Side-chain replacements in a nanobody against cystatin-B

Target, cystatin-B: QVKAQLEEKENCKFDVFKAMSFKSQVVAGTNYFIKVHVGDDRFIHLRVFRSLPHENKPLSLAAYQANKAEHDELTYF

Starting nanobody, numbered sequentially rather than by an antibody scheme: QVQLVESGGGLAKPGGSLRLSCVATGTIVSFNTAGWYRQAPGKDRELVAEISKEGSTYYADSVKGRFTISRDDAKNAVYLQMSDLKSEDTAVYYCNIAELILDDYDIYLNDYWGQGTRVTVSS

Predicted complex (target, then binder):
């Protein structure tokens, strides 16, 4: 649901795509801030929006921060 | 499999209070976001309140200052304290828990809904 959206934005395919952790924030819907390991020592932080559940909309990649390291903490960006 | 059991609904007078409970059966849902929704007859289901795993909250304007959402992760439970009840609060109240699935391949989300608990506020 999310991997393909990031691949489109980055114009590449990820052979490694492992979500490691997340934080959440409720805003009439939910922002999920997710740390994803994409191989080697590379990490990407995602902001994924989930609209209210009764609206039945797919997860949406709203923003991301590329070139993160393993110890970079997730923030509410 | 996750099942949600709602309780605490019933009849209240205007100005009264009720406390709704939603208990999830299954594995600890420490990654879940939860919320309460309501549907009055002839109307669309609407947001009442949301709470994140970290405890951040969001309330619909119609219930701010009157309702409080909370969670107890040790009991896999979500609560809605309703105070200063009004006739327009009459509805079936539904609990939702969202589980973010972090598998080795992609990111998915599962929603779980309870069957609803009826709240009636009348003079």
């Amino acid at each position: 649901q999310v991997k393909a959206q990031l691949e489109e934005k980055e114009n590449c395919k990820f052979d490694v795509f492992k979500a490691m952790s997340f934080k959440s924030q409720v805003v009439a819907g939910t922002n999920y801030f997710i740390k994803v390991h994409v191989g080697d020592d590379r990490f990407i932080h995602l902001r994924v929006f989930r609209s209210l559940p009764h609206e039945n909309k797919p997860l949406s990649l709203a923003a991301y921060q590329a070139n993160k390291a393993e110890h970079d903490e997730l923030t509410y960006f | 499999q996750v099942q949600l059991v709602e309780s605490g609904g019933g009849l209240a007078k205007p100005g009264g209070s009720l406390r709704l409970s939603c208990v999830a059966t299954g594995t600890i849902v420490s990654f879940n976001t939860a919320g309460w929704y309501r549907q009055a007859p002839g109307k669309d289901r609407e947001l009442v309140a949301e709470i994140s795993k970290e405890g951040s909250t969001y309330y619909a304007d119609s219930v701010k200052g009157r309702f409080t959402i909370s969670r107890d992760d040790a009991k896999n439970a979500v609560y809605l304290q309703m105070s200063d009840l009004k006739s327009e609060d009459t509805a079936v109240y539904y609990c939702n828990i969202a589980e973010l699935i972090l598998d080795d391949y992609d990111i998915y989300l599962n929603d779980y809904w309870g069957q609803g608990t009826r709240v009636t506020v009348s003079s």

All structures and binding outcomes here are computed predictions, and none has been measured.

The first variant is F31W+D104G+I107L. In the parent (the best design so far), F31 of CDR1 has no steady contact. In CDR3, D104 grazes target F17 and K18, and I107 rests on target V2, F17, A19 and I34. In silico, the variant should lower affinity. L107 keeps V2 and I34 but loses F17 and A19, while W31 and G104 change little. The patch may suit isoleucine's branching better than leucine's.

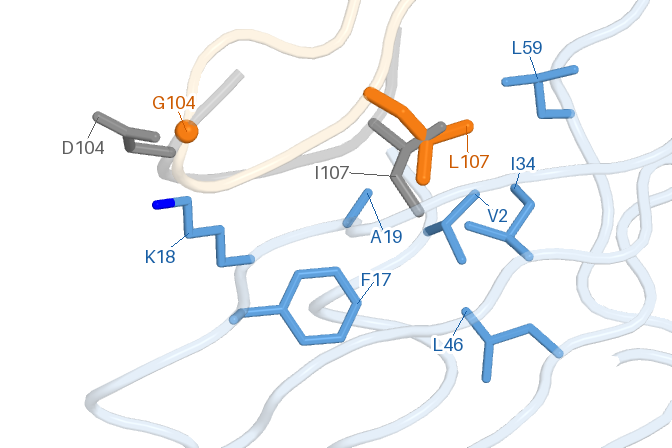
I107L and D104G near target V2, F17, K18, A19 and I34, with old side chains gray, new ones orange and target residues blue. Here and below, any dashes link polar atoms that lie close in one sampled model; some don't hold up in repeat predictions, and the text doesn't count them.

F31N+T33D+Y58E replaces the idle F31, then T33, which touches target T30 and hydrogen-bonds to target Y32, and CDR2's Y58, which covers target V26, V27 and A28. Relative to the parent, it is likely detrimental to binding. No reliable pose emerges. Placing carboxylates against largely nonpolar surface is a plausible cost.

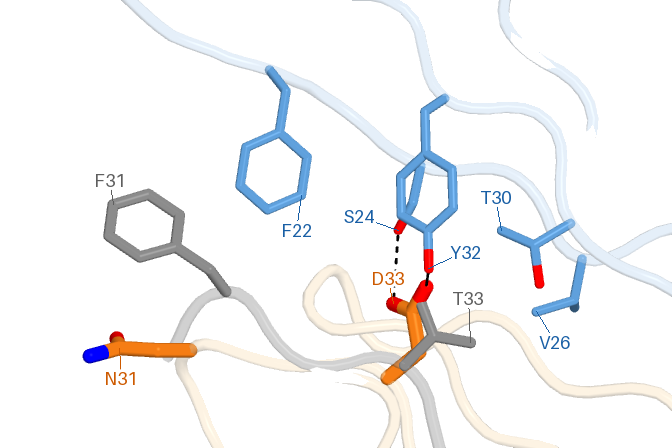
T33D and F31N near target F22, S24, V26, T30 and Y32.

I51E+L109Y changes a CDR2 residue that brushes target V26 and a CDR3 leucine lying against target Y32, R50 and L59. With these replacements, the predicted interaction is undermined. Y109 hydrogen-bonds to the target K57 backbone but leaves Y32, and binder T33 loses its contacts. Tyrosine may be too long here, though E51 could also contribute.

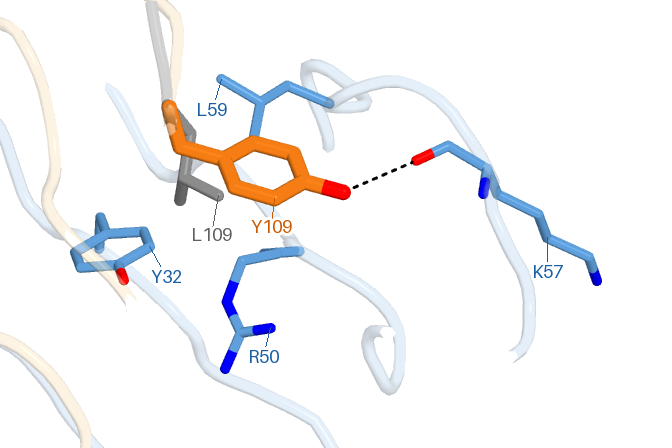
L109Y among target Y32, R50, K57 and L59.

Y58D+L102S+I107T alters the ring over target V26 to A28, the CDR3 leucine on target A19, S21 and F22, and the isoleucine on the neighboring hydrophobic patch. Predicted binding moves sharply downward. The complex cannot be placed with confidence. Each replacement is smaller and more polar, so lost hydrophobic burial is the likely cause.

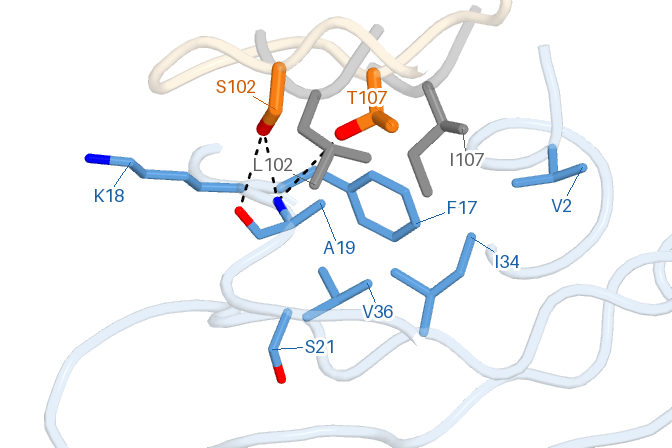
I107T and L102S near target V2, F17, A19, S21 and I34.

T33I+E54W+I107V again changes T33 and I107, along with CDR2's E54, which touches target K23 and hydrogen-bonds to the side chain and backbone of target S24. Following these replacements, the modelled complex is much less stable. It has no dependable pose. Removing hydrogen-bonding groups and shortening residue 107 could each matter.

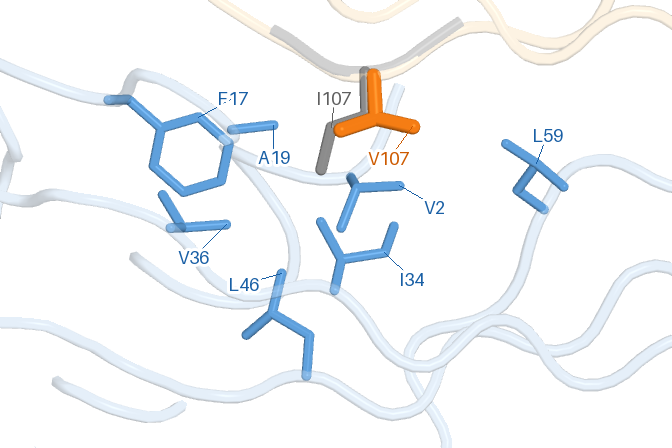
I107V near target V2, F17, A19 and I34.

I51W+L109V revisits the glancing contact with target V26 and the leucine on target Y32, R50 and L59. In silico, the pair should raise affinity. V109 keeps the leucine's partners, and W51 still only skims V26. Binder S56 gains a hydrogen bond to the V26 backbone, while T33 loses its contacts. Valine may fit more neatly, or tryptophan may reposition CDR2, but the contacts do not decide between them. This variant becomes the parent.

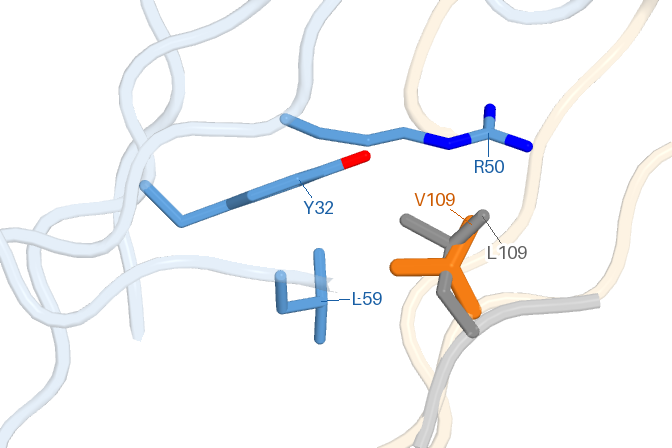
L109V against target Y32, R50 and L59.

S56R+L100I+Y105W replaces the serine bonded to the target V26 backbone and two CDR3 residues: L100, seated on target F22, Y32 and I34, and Y105, lightly touching target K3 and F17. The combination is likely very detrimental to binding. No trustworthy pose results. Altered branching at 100 or extra bulk at 56 or 105 might disturb the fit.

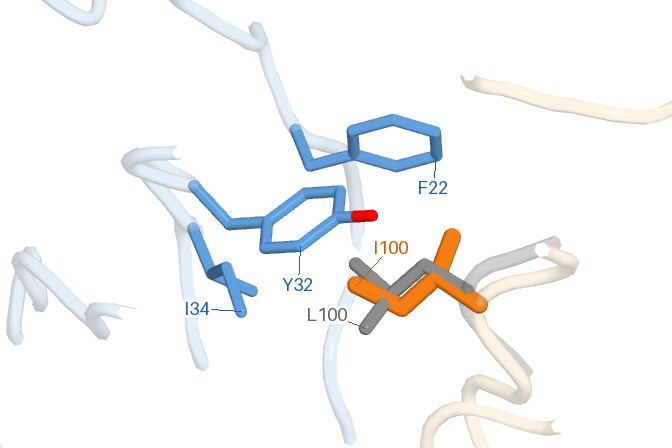
L100I beside target F22, Y32 and I34.

N32S+Y58L changes a CDR1 asparagine on target F22 and the tyrosine over target V26 to A28. The modelled interaction is undermined by this pair. S32 adds hydrogen bonds to target S24 and Y32, and L58 keeps the tyrosine's partners, but binder L47 and E50 lose hold of target A28. Loosening that loop may outweigh the new bonds.

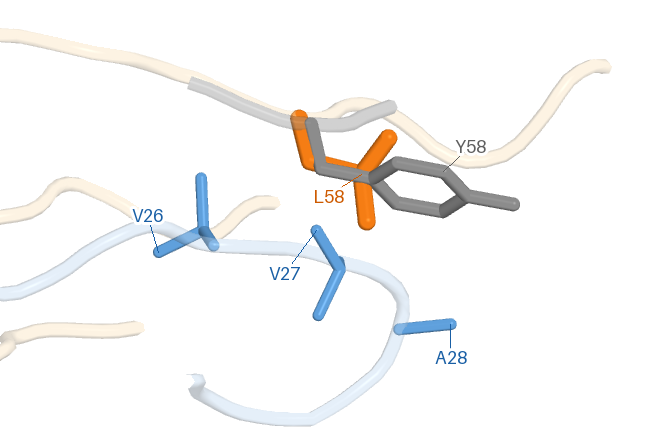
Y58L over target V26, V27 and A28.

L102F+D106S acts within CDR3. L102 now touches target A19 and F22, while D106 lies against target Q1 and K3 and hydrogen-bonds to the backbone of V2 and K3. The predicted direction for binding is upward. F102 spreads across target A19, S21, F22 and I34. S106 gives up the aspartate's bonds, and binder Y105 settles onto target K3 and bonds to the target D15 backbone. Broader hydrophobic coverage of the sheet probably helps, although neither replacement is tested alone. Both are carried forward.

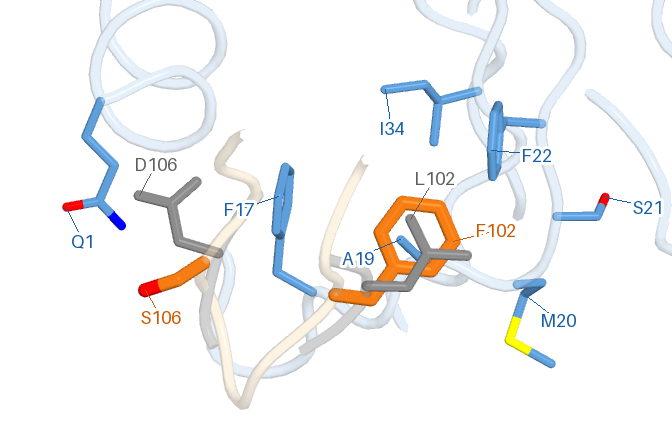
L102F and D106S near target Q1, A19, S21, F22 and I34.

I107L+D111N replaces the isoleucine on target F17, A19 and I34 and the CDR3 aspartate that forms a salt bridge with target R50. Afterward, the complex is predicted to be far less stable. L107 makes only glancing contacts, and N111 holds R50 by a neutral hydrogen bond. Poorer packing and the lost charge pair are both credible causes.

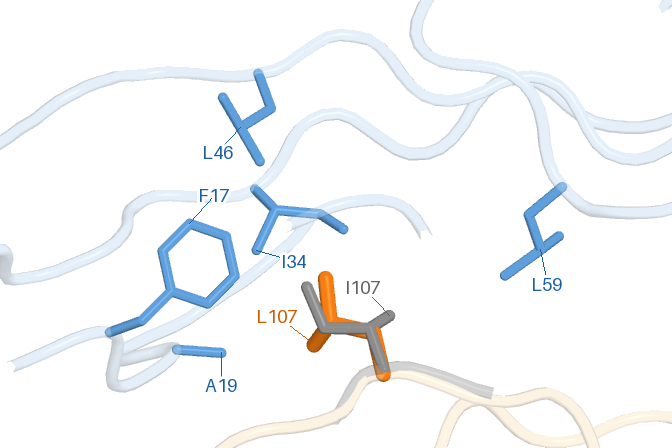
I107L near target F17, A19, I34 and L59.

E50N+S52I is confined to CDR2. E50 lies against target V26 and A28 and hydrogen-bonds to the backbone of A28 and G29, while S52 just reaches target S24 and V26. In silico, the variant should lower affinity greatly. Its pose is uncertain. Asparagine may be too short to reach the loop backbone, and isoleucine may crowd the strand.

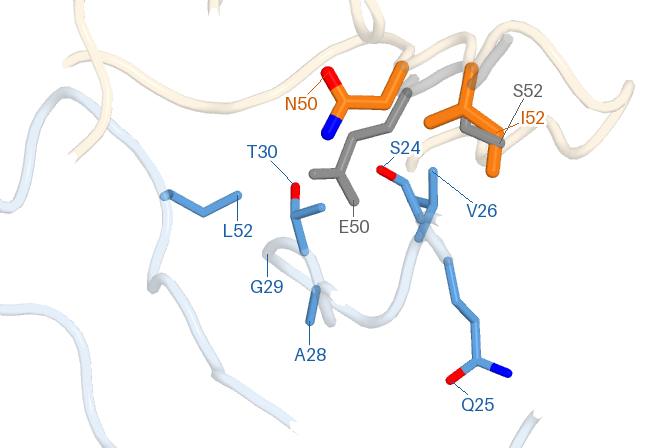
E50N and S52I near target S24, V26, A28 and G29.

S56H+Y105V changes the serine bonded to the target V26 backbone and the tyrosine that touches target K3, V16 and F17 and bonds to the D15 backbone. It is likely about neutral for binding, and the parent stays. H56 leans on target Q25, and V105 keeps K3 and F17. Both hydrogen bonds disappear, suggesting that they are dispensable or offset by the new packing.

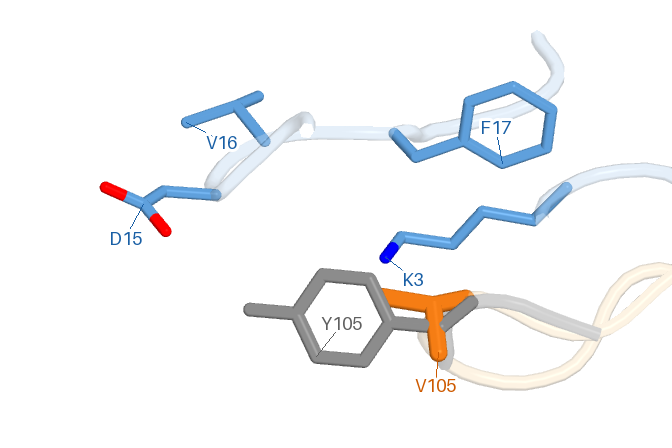
Y105V near target K3, D15, V16 and F17.

S52A+Y58H+Y105D replaces the serine skimming target S24 and V26, the tyrosine over target V26 to A28, and the tyrosine beside target K3 and F17. With this set, the computed interaction is reinforced. A52 sits more firmly on S24 and V26, H58 keeps V26 and A28, and D105 forms a salt bridge with K3 while still touching F17. The charge pair and snugger CDR2 packing may share the credit. This is the new parent.

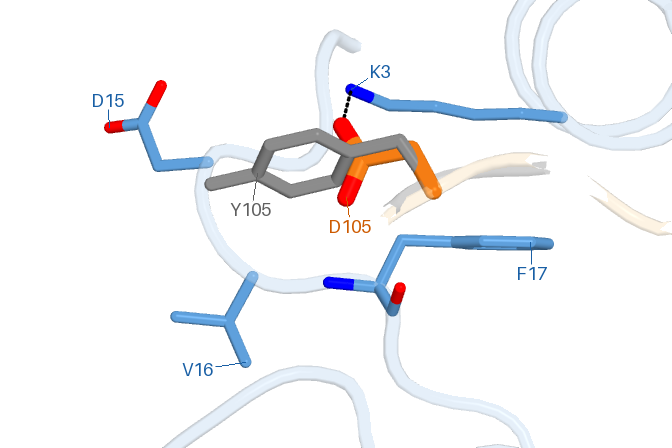
Y105D near target K3, D15, V16 and F17.

D105R+I107R+D111N changes the aspartates paired with target K3 and R50 and the isoleucine on target F17, A19 and I34. Predicted binding heads steeply downward. No convincing pose is found. The variant removes both salt-bridging carboxylates, puts positive charge near a lysine and brings arginine to a hydrophobic patch, any of which could be costly.

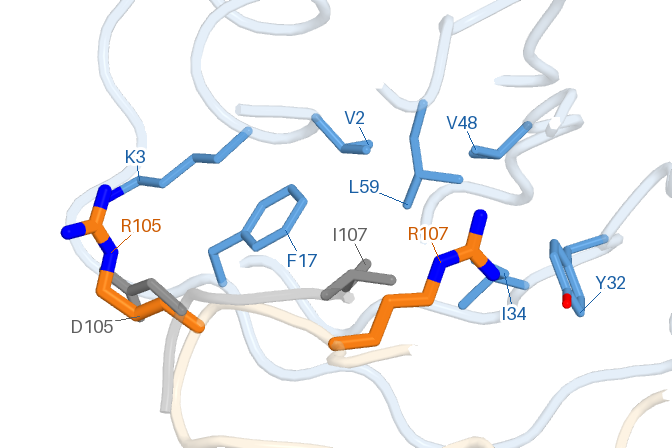
I107R and D105R laid onto the parent's pose, near target V2, K3, F17 and I34.

A52W+V109Y enlarges the alanine on target S24 and V26 and the valine on target Y32, R50 and L59. Following these replacements, the modelled complex is much less stable. It lacks a reliable pose. Crowding is a reasonable inference, since earlier variants with I52 or Y109 also fall behind their parents.

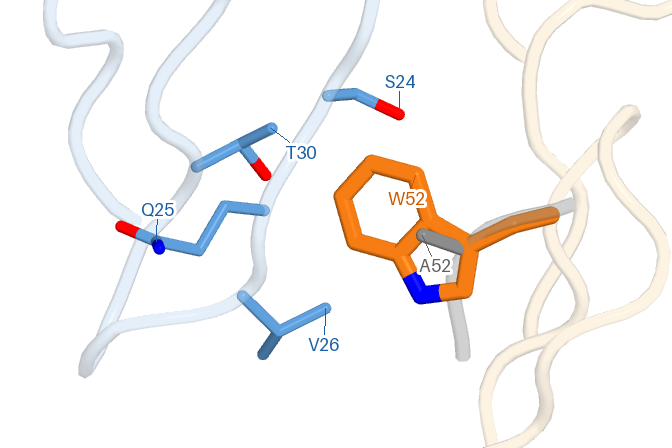
A52W beside target S24, Q25, V26 and T30.

L100T+D105E alters the leucine on target F22, Y32 and I34 and the aspartate paired with target K3. In silico, it should lower affinity substantially. T100 hydrogen-bonds to Y32 but no longer reaches I34, and E105 keeps the salt bridge but leaves F17. Binder F102, I107 and V109 each lose some packing too. The polar bonds apparently cannot compensate for a looser hydrophobic cluster.

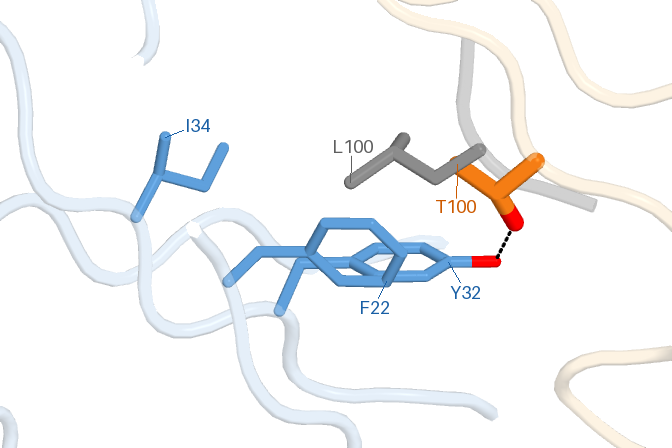
L100T beside target F22, Y32 and I34.

H58D+D105Y replaces the histidine on target V26 and A28 and reverts the aspartate at target K3 and F17 to tyrosine. Relative to the parent, it is likely strongly detrimental to binding. D58 hydrogen-bonds to the A28 backbone but no longer covers that residue, and binder L47 also loses A28. Y105 returns to target D15, V16 and F17 without contacting K3. The lost salt bridge and the acid on a nonpolar loop may both count.

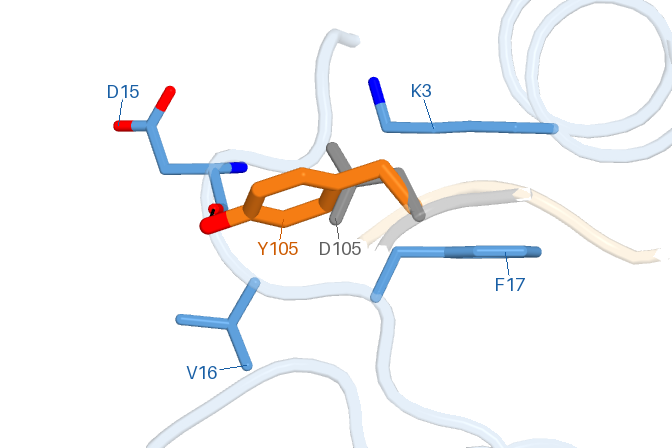
D105Y near target K3, D15, V16 and F17.

The best design overall is the parent produced by S52A+Y58H+Y105D, which also carries I51W+L109V and L102F+D106S. It has a confidently modelled interface and is predicted to bind far better than the starting nanobody.

Final sequence: QVQLVESGGGLAKPGGSLRLSCVATGTIVSFNTAGWYRQAPGKDRELVAEWAKEGSTHYADSVKGRFTISRDDAKNAVYLQMSDLKSEDTAVYYCNIAELIFDDDSIYVNDYWGQGTRVTVSS

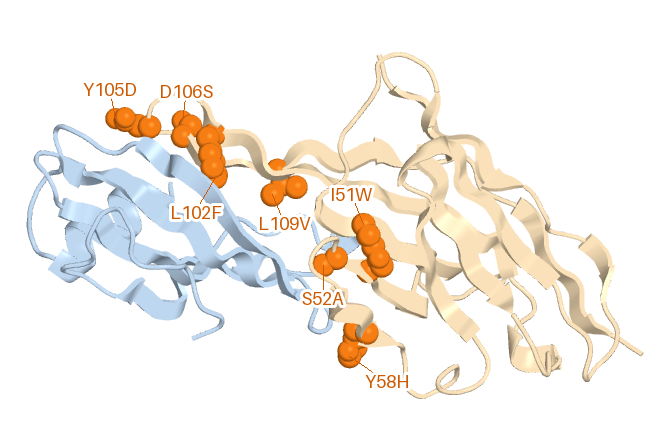
The whole final complex, with the target pale blue, the binder pale orange and side chains that differ from the start as orange spheres.

The predictions favor a binder that lays closely fitted hydrophobic CDR3 side chains across the target's sheet: leucine at 100 on F22, Y32 and I34, phenylalanine at 102 on A19 to F22, isoleucine at 107 on F17, A19 and I34, and compact valine at 109 on Y32, R50 and L59. Aspartates at binder 105 and 111 flank this cluster and pair with target K3 and R50.

In CDR2, the models favor glutamate at 50 to reach the target A28 and G29 backbone, a small residue at 52, and a ring such as histidine at 58 over target V26 and A28. Binder E54 and S56 bond to the adjoining strand. Framework Y37, R45 and W113 surround target P53 and H54, and framework L47 touches target A28 and L52, though none of these is varied.

The predictions argue against bulk at binder 52 or 109, acids at 58, polar residues within the hydrophobic cluster, and loss of either salt bridge. Even conservative swaps at 100 and 107 appear only in variants predicted to bind worse, and new hydrogen bonds do not rescue variants that lose packing. Because every variant combines replacements, each single-position preference remains an inference.